The target is a bacterial methylated-DNA--protein-cysteine methyltransferase.

Target sequence: MRIWGLTSSILGVEFGMGEVTIGHDSVPEILLVCRSQLDAYFRDKKQIFDLRLEPRGTPFQLKVWQELLRIPYGETRSYTDVARKIGNAQAARAVGLANARNPISIIIPCHRVLGKKGALVGYGGELWRKQWLLDHERR

Starting binder: RREREELEEKAKAEFNEYLRKQFKEREETRRKMIEEFKKNGDPNEKVYFVEADDREYIAGMFRRFLREAEKRFDDDDDDDDDELRAQ

This is the structural model for those sequences.
């Protein structure tokens, strides 16, 4: 899993293929702290992420991602719930699109948002990733 | 048992292809983000990378992927397009 960012903020978390670090001799401490918090999350410990995040996106995307950050560990919301909280109850589809564009996987908990009836939507066949993260959190 | 091993090998190949596609798509998105950042931001700001251990996460996803593949193999051909397979 690849973490990238600036000297004082996290920009992204994604799958990594073990590519060479673009940086130099050392990396900013915030990336090492991020790695440590992700390690704790995967070790089956409840983890509250405490990091400065700077996701880049449209103003609407930023509103969605900020609302996702308020969803507690082990809880879920619907796309309609999120749309309502950001002041546009009719924007559930657009919320789903913004949720799929989340640049900081796991830490911005897009996996905690479900479709109607608790369905896993918005992942063109990648439901296993979302389901695994939800199952992991319910332990 | 032999059939089980063949199913598992096929599922592993499909899962690895899924990971490769996801990695390529995210790499492209990240590259574009960095281009925009450098274009519109502080040219002296460096972007840094760290690898995190995701072995349990990957293994867990594969086990889930395999379980879904086994359902399709054993169960049926019910091809209703449903994002609700997890229910």
């Amino acid at each position: 899993m690849r973490i990238w960012g600036l000297t004082s903020s996290i920009l992204g978390v994604e799958f990594g293929m073990g590519e060479v670090t673009i940086g130099h001799d050392s990396v900013p401490e915030i990336l090492l702290v991020c790695r440590s918090q992700l390690d704790a999350y995967f070790r089956d410990k409840k983890q509250i992420f405490d990091l400065r995040l700077e996701p880049r996106g449209t103003p609407f995307q930023l509103k969605v991602w900020q609302e996702l950050l308020r969803i507690p560990y082990g809880e879920t919301r619907s796309y309609t719930d999120v749309a309502r909280k950001i002041g546009n109850a009719q924007a559930a589809r657009a919320v789903g699109l913004a949720n799929a564009r989340n640049p900081i996987s796991i830490i911005i908990p897009c996996h905690r948002v479900l479709g109607k009836k608790g369905a896993l939507v918005g992942y063109g066949g990648e439901l296993w990733r979302k389901q695994w993260l939800l199952d992991h959190e319910r332990r | 048992r032999r059939e089980r091993e063949e199913l598992e090998e096929k599922a592993k190949a499909e899962f690895n292809e899924y990971l490769r596609k996801q990695f390529k798509e995210r790499e492209e998105t990240r590259r574009k983000m960095i281009e925009e950042f450098k274009k519109n931001g502080d040219p002296n700001e460096k972007v840094y990378f760290v690898e995190a251990d995701d072995r349990e996460y990957i293994a867990g996803m594969f086990r889930r992927f395999l379980r879904e593949a086994e359902k399709r193999f054993d169960d049926d051909d019910d091809d209703d397009d449903d994002e609700l397979r997890a229910q």

All structures and effects on binding below are a prediction model's estimates, not measurements.

## Mutant 1: Y18M, V50A, Y57R

In the starting binder, our first reference, Tyr18 rests on target Trp128. Val50, on the binder's strand, forms a backbone hydrogen bond with target Ile3 and touches Val27, Leu31 and Arg35. Tyr57, on the second helix, lies among target Met1, Phe15, Phe42, Arg129, Trp132 and Leu133.

In the event of these three mutations, predicted affinity falls sharply. No reliable complex emerges. Placing arginine in a largely hydrophobic pocket beside target Arg129 may be costly, but the mutations cannot be judged separately.

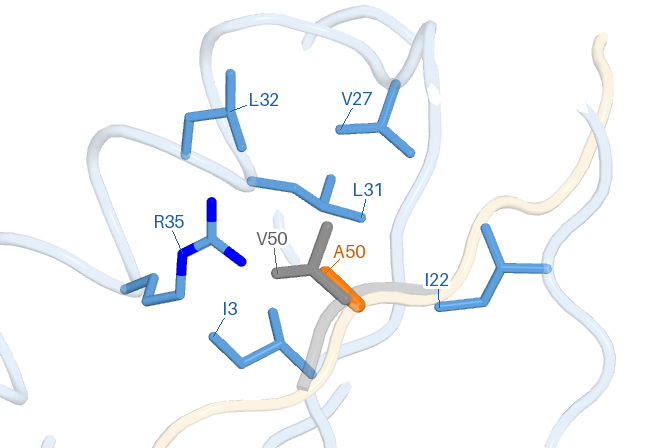
V50A near target Ile3, Val27, Leu31 and Arg35, with the old side chain gray, the new one orange and target residues blue. Throughout, dashed lines are the polar contacts of just the one model drawn; only those that persist from model to model count as bonds in the text.

## Mutant 2: F37I

Binder Phe37, on the first helix, touches target Leu6 and Arg56.

With F37I, predicted binding comes out stronger than for the reference. Isoleucine keeps Arg56 and exchanges Leu6 for target Trp4 and Leu11, suggesting that a compact, branched side chain fits this hydrophobic patch better than a ring. The mutant becomes the reference.

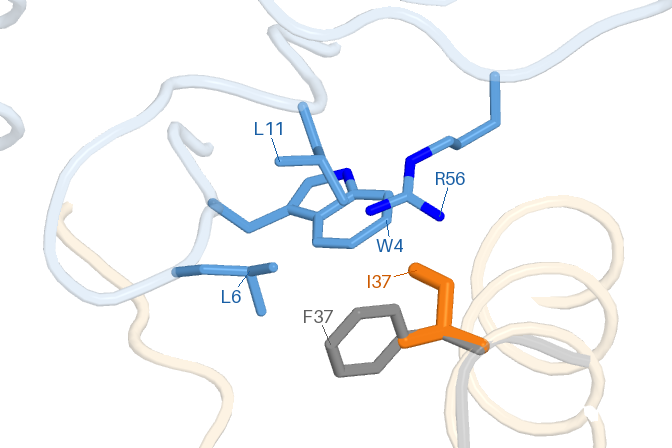
F37I beside target Trp4, Leu6, Leu11 and Arg56.

## Mutant 3: I37R, E45K, M61E

Binder Ile37 contacts target Trp4, Leu11 and Arg56. The binder's loop residue Glu45 touches target Leu6, and its Met61 lies against target Arg129 and Trp132.

If we introduce these mutations, we expect much looser binding. The model finds no dependable pose. Two hydrophobic contact residues become charged, one beside the like-charged target Arg56, which plausibly contributes.

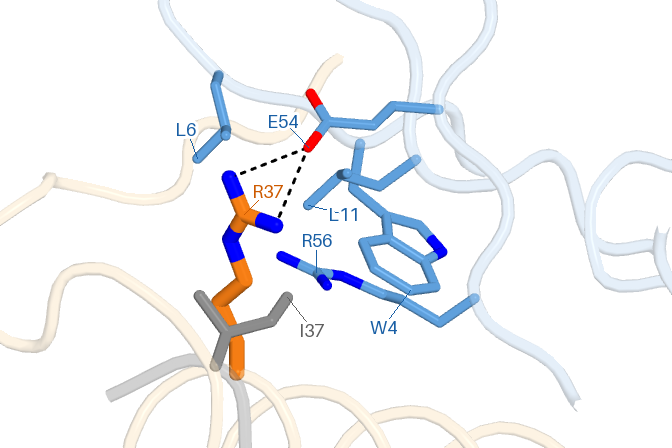
I37R near target Trp4, Leu11 and Arg56.

## Mutant 4: M33F, Y48V, F49L

Binder Met33 and Phe49 both touch target Trp4, and Phe49 also meets Arg2. Binder Tyr48 pairs its backbone with target Gly5 and rests on Leu6 and Pro28.

Per the model, this combination greatly lowers affinity. The binder's placement becomes uncertain, perhaps because its strand loses two neighboring aromatic rings.

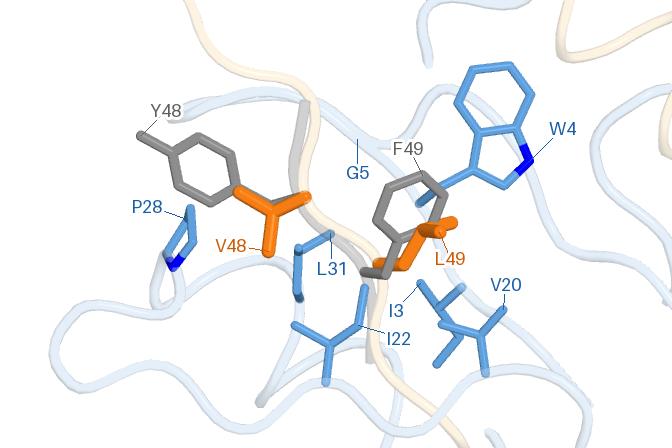
Y48V and F49L near target Trp4, Gly5, Pro28 and Leu31.

## Mutant 5: Y48I, Y57V, E68M

Binder Tyr48 lies along target Gly5, Leu6 and Pro28, while binder Tyr57 occupies the pocket around target Phe42 and Trp132. Binder Glu68 only grazes target Trp128.

In the event of these changes, affinity will probably decrease. Ile48 retains the backbone bond, and Met68 reaches target Leu127, Trp128 and Gln131. Val57, however, keeps only target Phe42 and Trp132, so an underfilled pocket may be part of the cost.

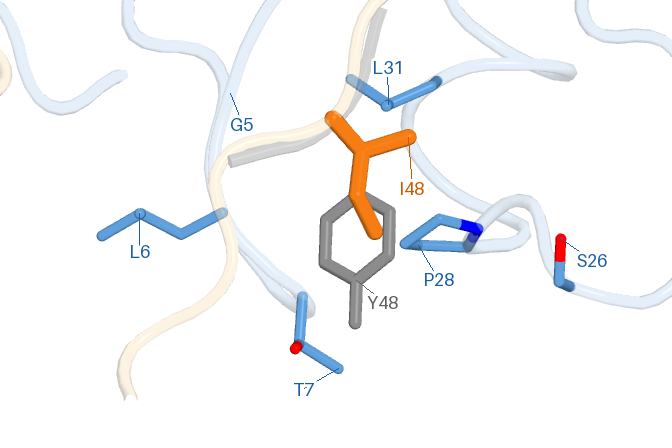
Y48I beside target Gly5, Leu6, Pro28 and Leu31.

## Mutant 6: I34G, K46R, F49V

Binder Ile34 and Phe49 both lean on target Trp4, and binder Lys46 forms a salt bridge with target Asp25.

With these mutations, computed binding comes out far weaker than for the reference, and no trustworthy pose remains. Arginine preserves the charge, so likelier causes are thinner packing around target Trp4 and a helix loosened by glycine.

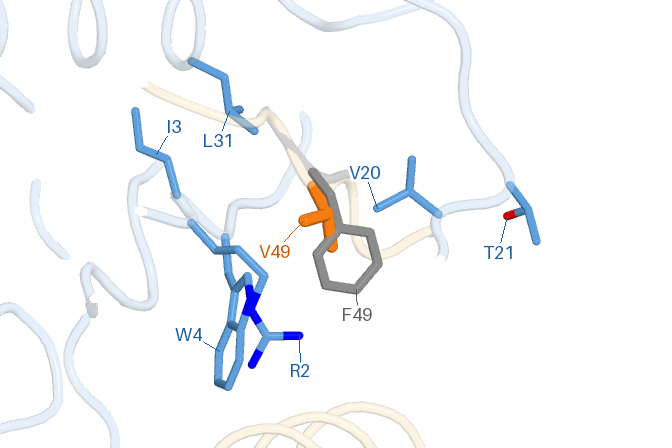
F49V near target Arg2, Ile3 and Trp4.

## Mutant 7: Y18W, F49M, R64P

Binder Tyr18 hydrogen-bonds to target Arg129 and the Gly125 backbone, and binder Phe49 covers target Arg2 and Trp4. Binder Arg64 touches target Gln131 and Trp132 and pairs with Asp135.

If we introduce this set, the prediction is looser binding. Met49 keeps both partners, but Trp18 merely rests on target Arg129 and Pro64 on Trp128. Lost polar contacts could contribute, as could proline's disruption of the second helix.

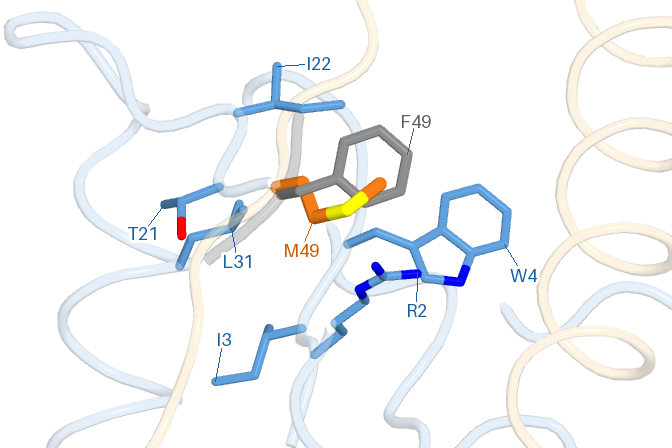
F49M beside target Arg2 and Trp4.

## Mutant 8: F15V, E45R, M61Q

Binder Phe15 brushes target Trp128, binder Glu45 touches target Leu6, and binder Met61 sits against target Arg129 and Trp132.

Per the model, these mutations probably cut affinity severely. No convincing complex forms. As in mutant 3, position 45 turns positive and position 61 polar, so either could be responsible.

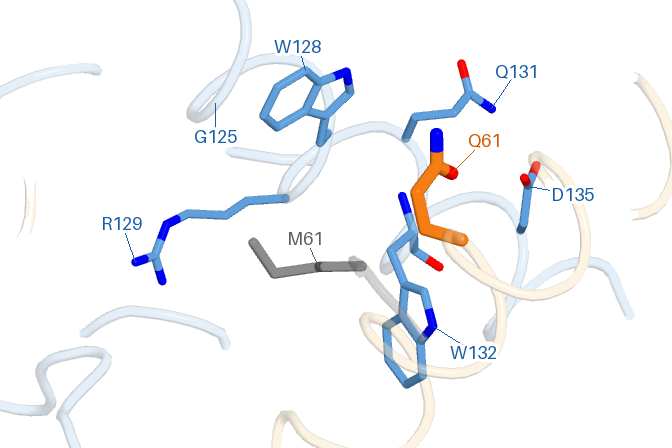
M61Q, with the mutant laid onto the reference pose, near target Trp128, Arg129 and Trp132.

## Mutant 9: I37V, F49V, D53Y

Binder Ile37 and Phe49 share target Trp4 as a partner, while binder Asp53 makes only glancing contact with target Asp39 and Phe42.

In the event of these substitutions, predicted affinity drops steeply. The model cannot place the binder with confidence. F49V recurs from mutant 6, which casts suspicion on the smaller side chain without isolating it.

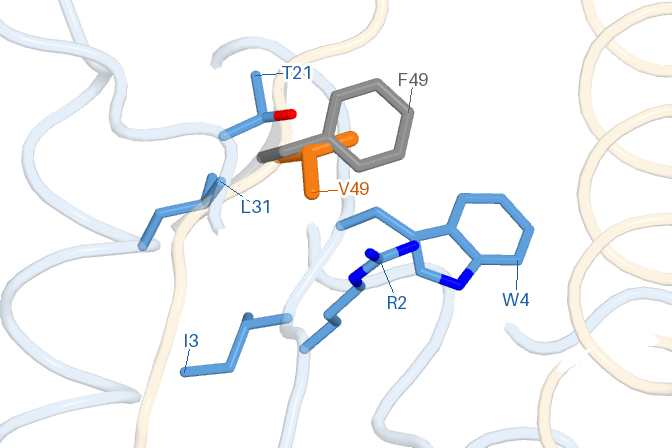
F49V near target Arg2, Trp4 and Thr21.

## Mutant 10: L19F, V50F, E51H

Binder Leu19 touches target Met17, and binder Val50 faces target Val27, Leu31 and Arg35. Binder Glu51 forms a salt bridge with target Arg2.

With this trio, modelled binding comes out weaker than for the reference. Phe19 moves to target Phe15 and Gly16, while Phe50 keeps its backbone bond, gains target Ile3 and Leu32 and loses Val27. His51 hydrogen-bonds to target Arg2. Giving up that charge pair may matter, although binder Glu27 supplies another.

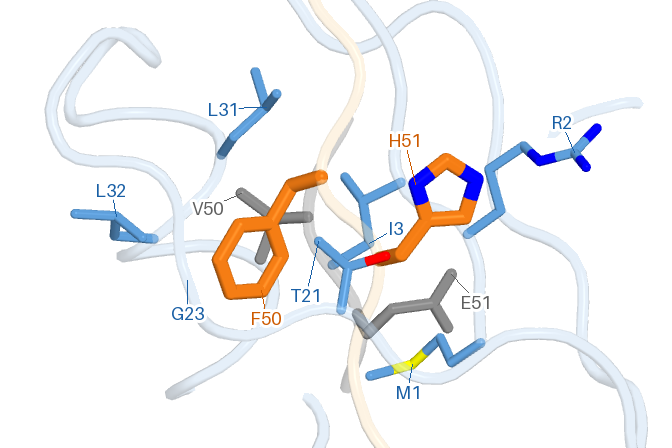
V50F and E51H near target Arg2, Ile3, Leu31 and Leu32.

## Mutant 11: R26W, R30K, E56N

Binder Arg26 touches target Glu14. Binder Arg30 forms a salt bridge with the same glutamate and rests on target Trp4, close to the like-charged Arg2. Binder Glu56 skims target Trp132.

If we introduce these changes, we expect far looser binding. No credible pose survives. Tryptophan may crowd the site, or lysine may replace arginine poorly, but there are no contacts to decide between them.

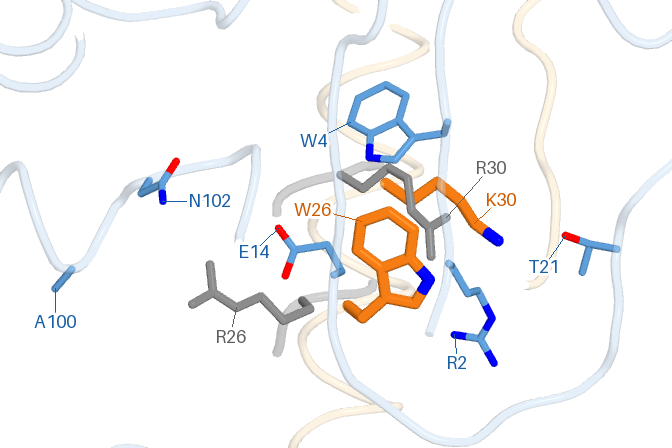
R26W and R30K near target Arg2, Trp4 and Glu14.

## Mutant 12: R30F

Here only binder Arg30 changes, the residue spanning target Trp4 and Glu14.

Per the model, R30F probably lowers affinity. Phenylalanine keeps Trp4 but cannot pair with Glu14, and binder Ile34 and Ile37 lose touch with Trp4. Binder Arg26 takes up a salt bridge to target Glu14, apparently without compensating. Arginine seems suited to offering both charge and a packing surface.

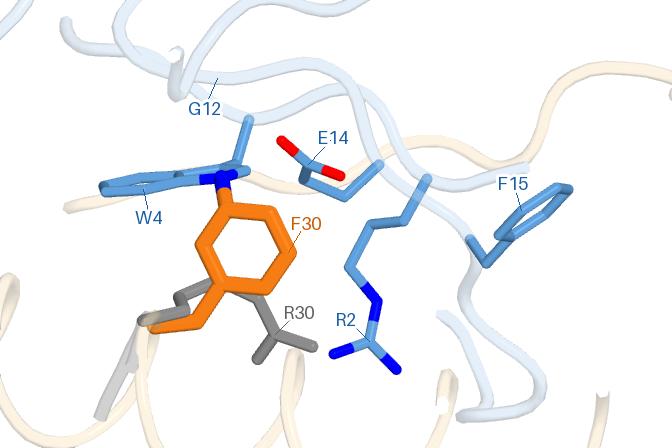
R30F beside target Arg2, Trp4 and Glu14.

## Mutant 13: Y48V

Binder Tyr48 bonds through its backbone to target Gly5 and lies on Leu6 and Pro28.

In the event of Y48V alone, affinity will probably decrease greatly. The pose becomes unreliable, so this mutation could by itself account for mutant 4. Valine favors strands, which points to lost side-chain coverage as the cause. The larger isoleucine in mutant 5 retains a pose, though alongside other changes.

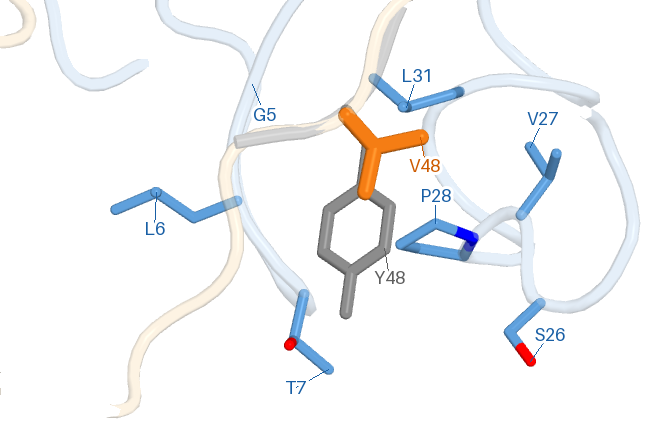
Y48V near target Gly5, Leu6 and Pro28.

## Mutant 14: F65W

Binder Phe65, on the second helix, rests on target Trp128.

With F65W, predicted binding comes out about equal to that of the reference, which is retained. Tryptophan touches the same partner, as binder Arg64 and Glu68 now also do. Extra aromatic surface seems to add little here.

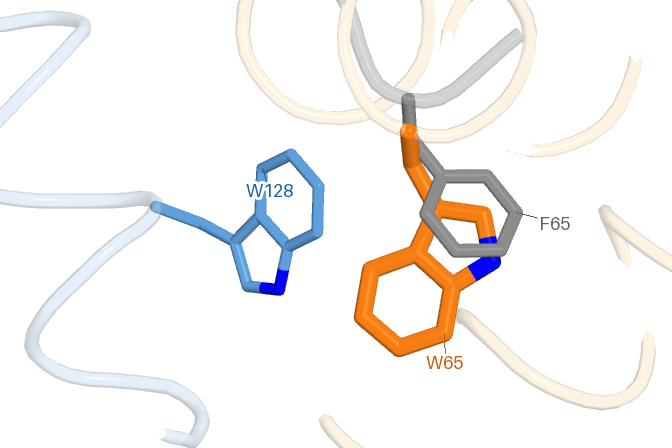
F65W against target Trp128.

## Mutant 15: T29R, R64N, F65M

Binder Thr29 has no lasting target contact. Binder Arg64 touches target Gln131 and Trp132 and pairs with Asp135, while binder Phe65 meets target Trp128.

If we introduce these mutations, the model predicts tighter binding. Asn64 gives up the salt bridge but hydrogen-bonds to the backbone of target Trp128. Met65 stays on that tryptophan, and binder Met61 and Glu68 now engage it too. A closer fit there may explain the gain, since Arg29 only approaches the like-charged target Arg101. All three mutations enter the reference.

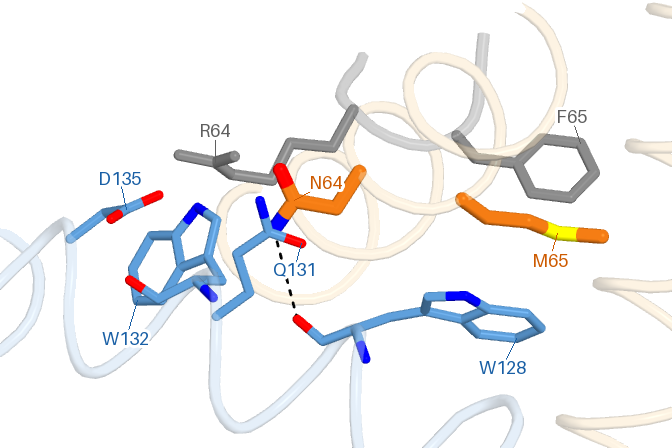
R64N and F65M near target Trp128, Gln131 and Asp135.

## Mutant 16: F49Y, D54Y, M65S

Binder Phe49 covers target Arg2 and Trp4, binder Asp54 hydrogen-bonds to the backbone of target Met1, and binder Met65 touches target Trp128.

Per the model, this set lowers affinity substantially. Tyr49 and Ser65 keep their partners, while Tyr54 loses the Met1 bond and reaches target Leu38, Asp39 and Phe42. The binder shifts, drawing its Leu19 and Gln22 off target Phe15. The bulky Tyr54 may be levering it out of place.

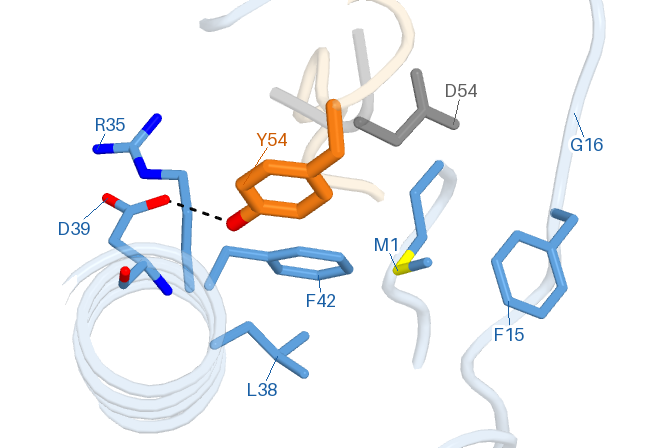
D54Y near target Met1, Leu38, Asp39 and Phe42.

## Mutant 17: R4K, F23A, R26A

Binder Arg4 makes no persistent target contact, and binder Phe23 touches target Met17. Binder Arg26 lies on target Glu14 and Phe15, near the like-charged Arg129.

In the event of these mutations, affinity will probably increase. Lys4 remains unengaged, Ala23 meets target Phe15, Gly16 and Met17, and Ala26 keeps Glu14. Binder Tyr57 also gains target Ile106. Smaller side chains may let the first helix settle closer while relieving repulsion. All three are carried into the reference.

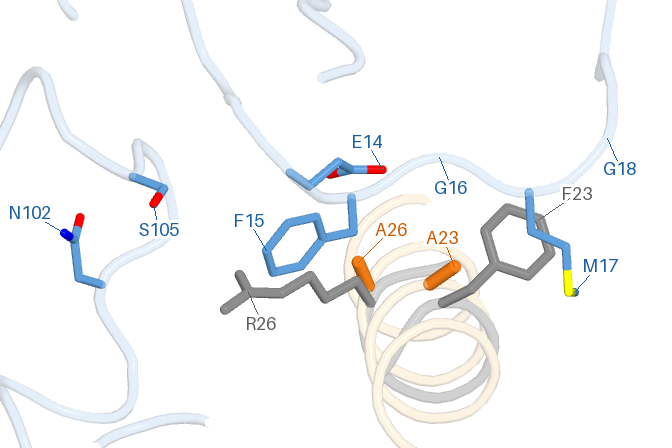
F23A and R26A beside target Glu14, Phe15, Gly16 and Met17.

## Mutant 18: Y18F, A23E, G60H

Binder Tyr18 hydrogen-bonds to the backbone of target Gly125 and touches Trp128. Binder Ala23 sits against target Phe15, Gly16 and Met17, and binder Gly60 hardly reaches target Trp132.

With these changes, computed binding comes out much weaker than for the reference. Glu23 and His60 gain hydrogen bonds, to target Gly18 and Trp132 respectively. Yet Phe18 loses its bond and leaves target Trp128, and binder Leu19, Gln22 and Glu23 all miss target Phe15. The new bonds apparently cannot repay the lost packing.

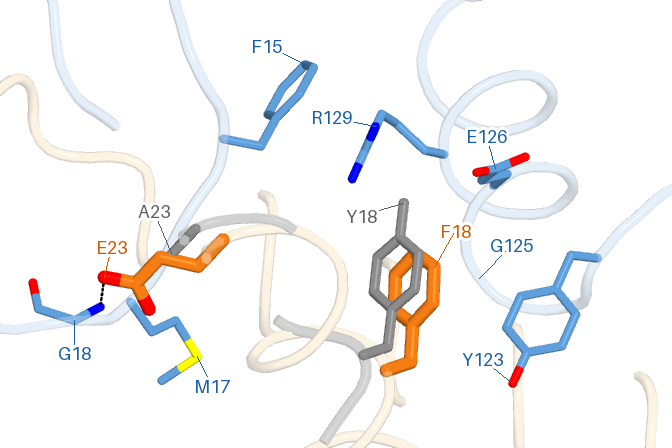
Y18F and A23E near target Phe15, Met17, Gly18 and Gly125.

## Mutant 19: I37Y, K46F, L84I

Binder Ile37 now touches only target Arg56. Binder Lys46 grazes target Gly5 and Leu6, and binder Leu84 has no stable target contact.

If we introduce these substitutions, we expect looser binding. Positions 46 and 84 gain no contacts. Tyr37 turns to target Leu6, as the original phenylalanine does, and binder Ile34 loses target Trp4. This fits a preference for isoleucine over a ring, though the mutation is not isolated.

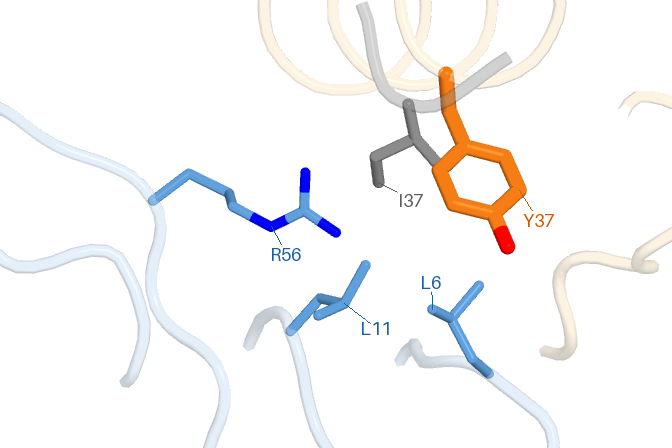
I37Y near target Leu6, Leu11 and Arg56.

## The resulting design

The best design is mutant 17, carrying R4K, F23A, R26A, T29R, F37I, R64N and F65M. It is predicted to bind far better than the starting binder, with a confidently modelled interface.

Final binder: RREKEELEEKAKAEFNEYLRKQAKEAEERRRKMIEEIKKNGDPNEKVYFVEADDREYIAGMFRNMLREAEKRFDDDDDDDDDELRAQ

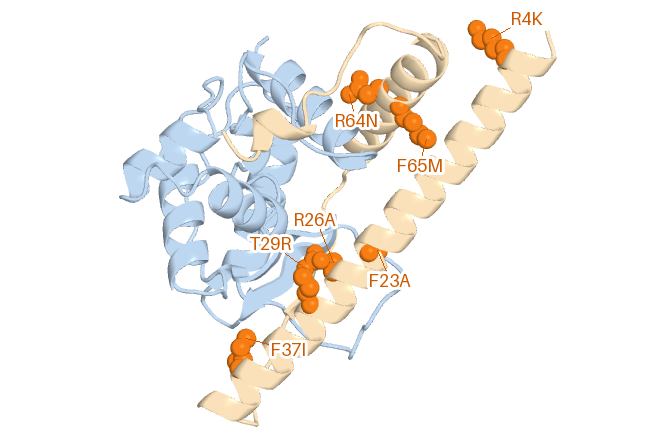
The final complex, with the target pale blue, the binder pale orange and side chains that differ from the start shown as orange spheres.

## What the predictions favor

The predictions favor a binder strand whose Tyr48, Val50 and Ala52 pair backbones with target Gly5, Ile3 and Met1. Tyrosine at binder position 48 has the clearest support, since valine alone undoes the pose. Binder Phe49 against target Trp4, Glu51 paired with target Arg2, and Asp54 bonded to target Met1 also seem worth keeping, though they change only in combinations.

On the binder's first helix, the model prefers arginine to phenylalanine at 30, between target Trp4 and Glu14, and isoleucine to phenylalanine at 37. Alanines at 23 and 26, tested together, appear to suit the surface from target Glu14 to Met17.

On the second helix, the favored design places a large aromatic at 57, in the pocket of target Phe15, Phe42 and Trp132. Binder Met61, Asn64 and Met65 gather around target Trp128, where a bigger ring at 65 brings no predicted gain.

The predictions argue against shrinking the strand's aromatics, charging hydrophobic contact positions, putting glycine or proline into helical contact sites, and adding bulk that gains local contacts at the expense of packing on target Trp4, Phe15 and Trp128.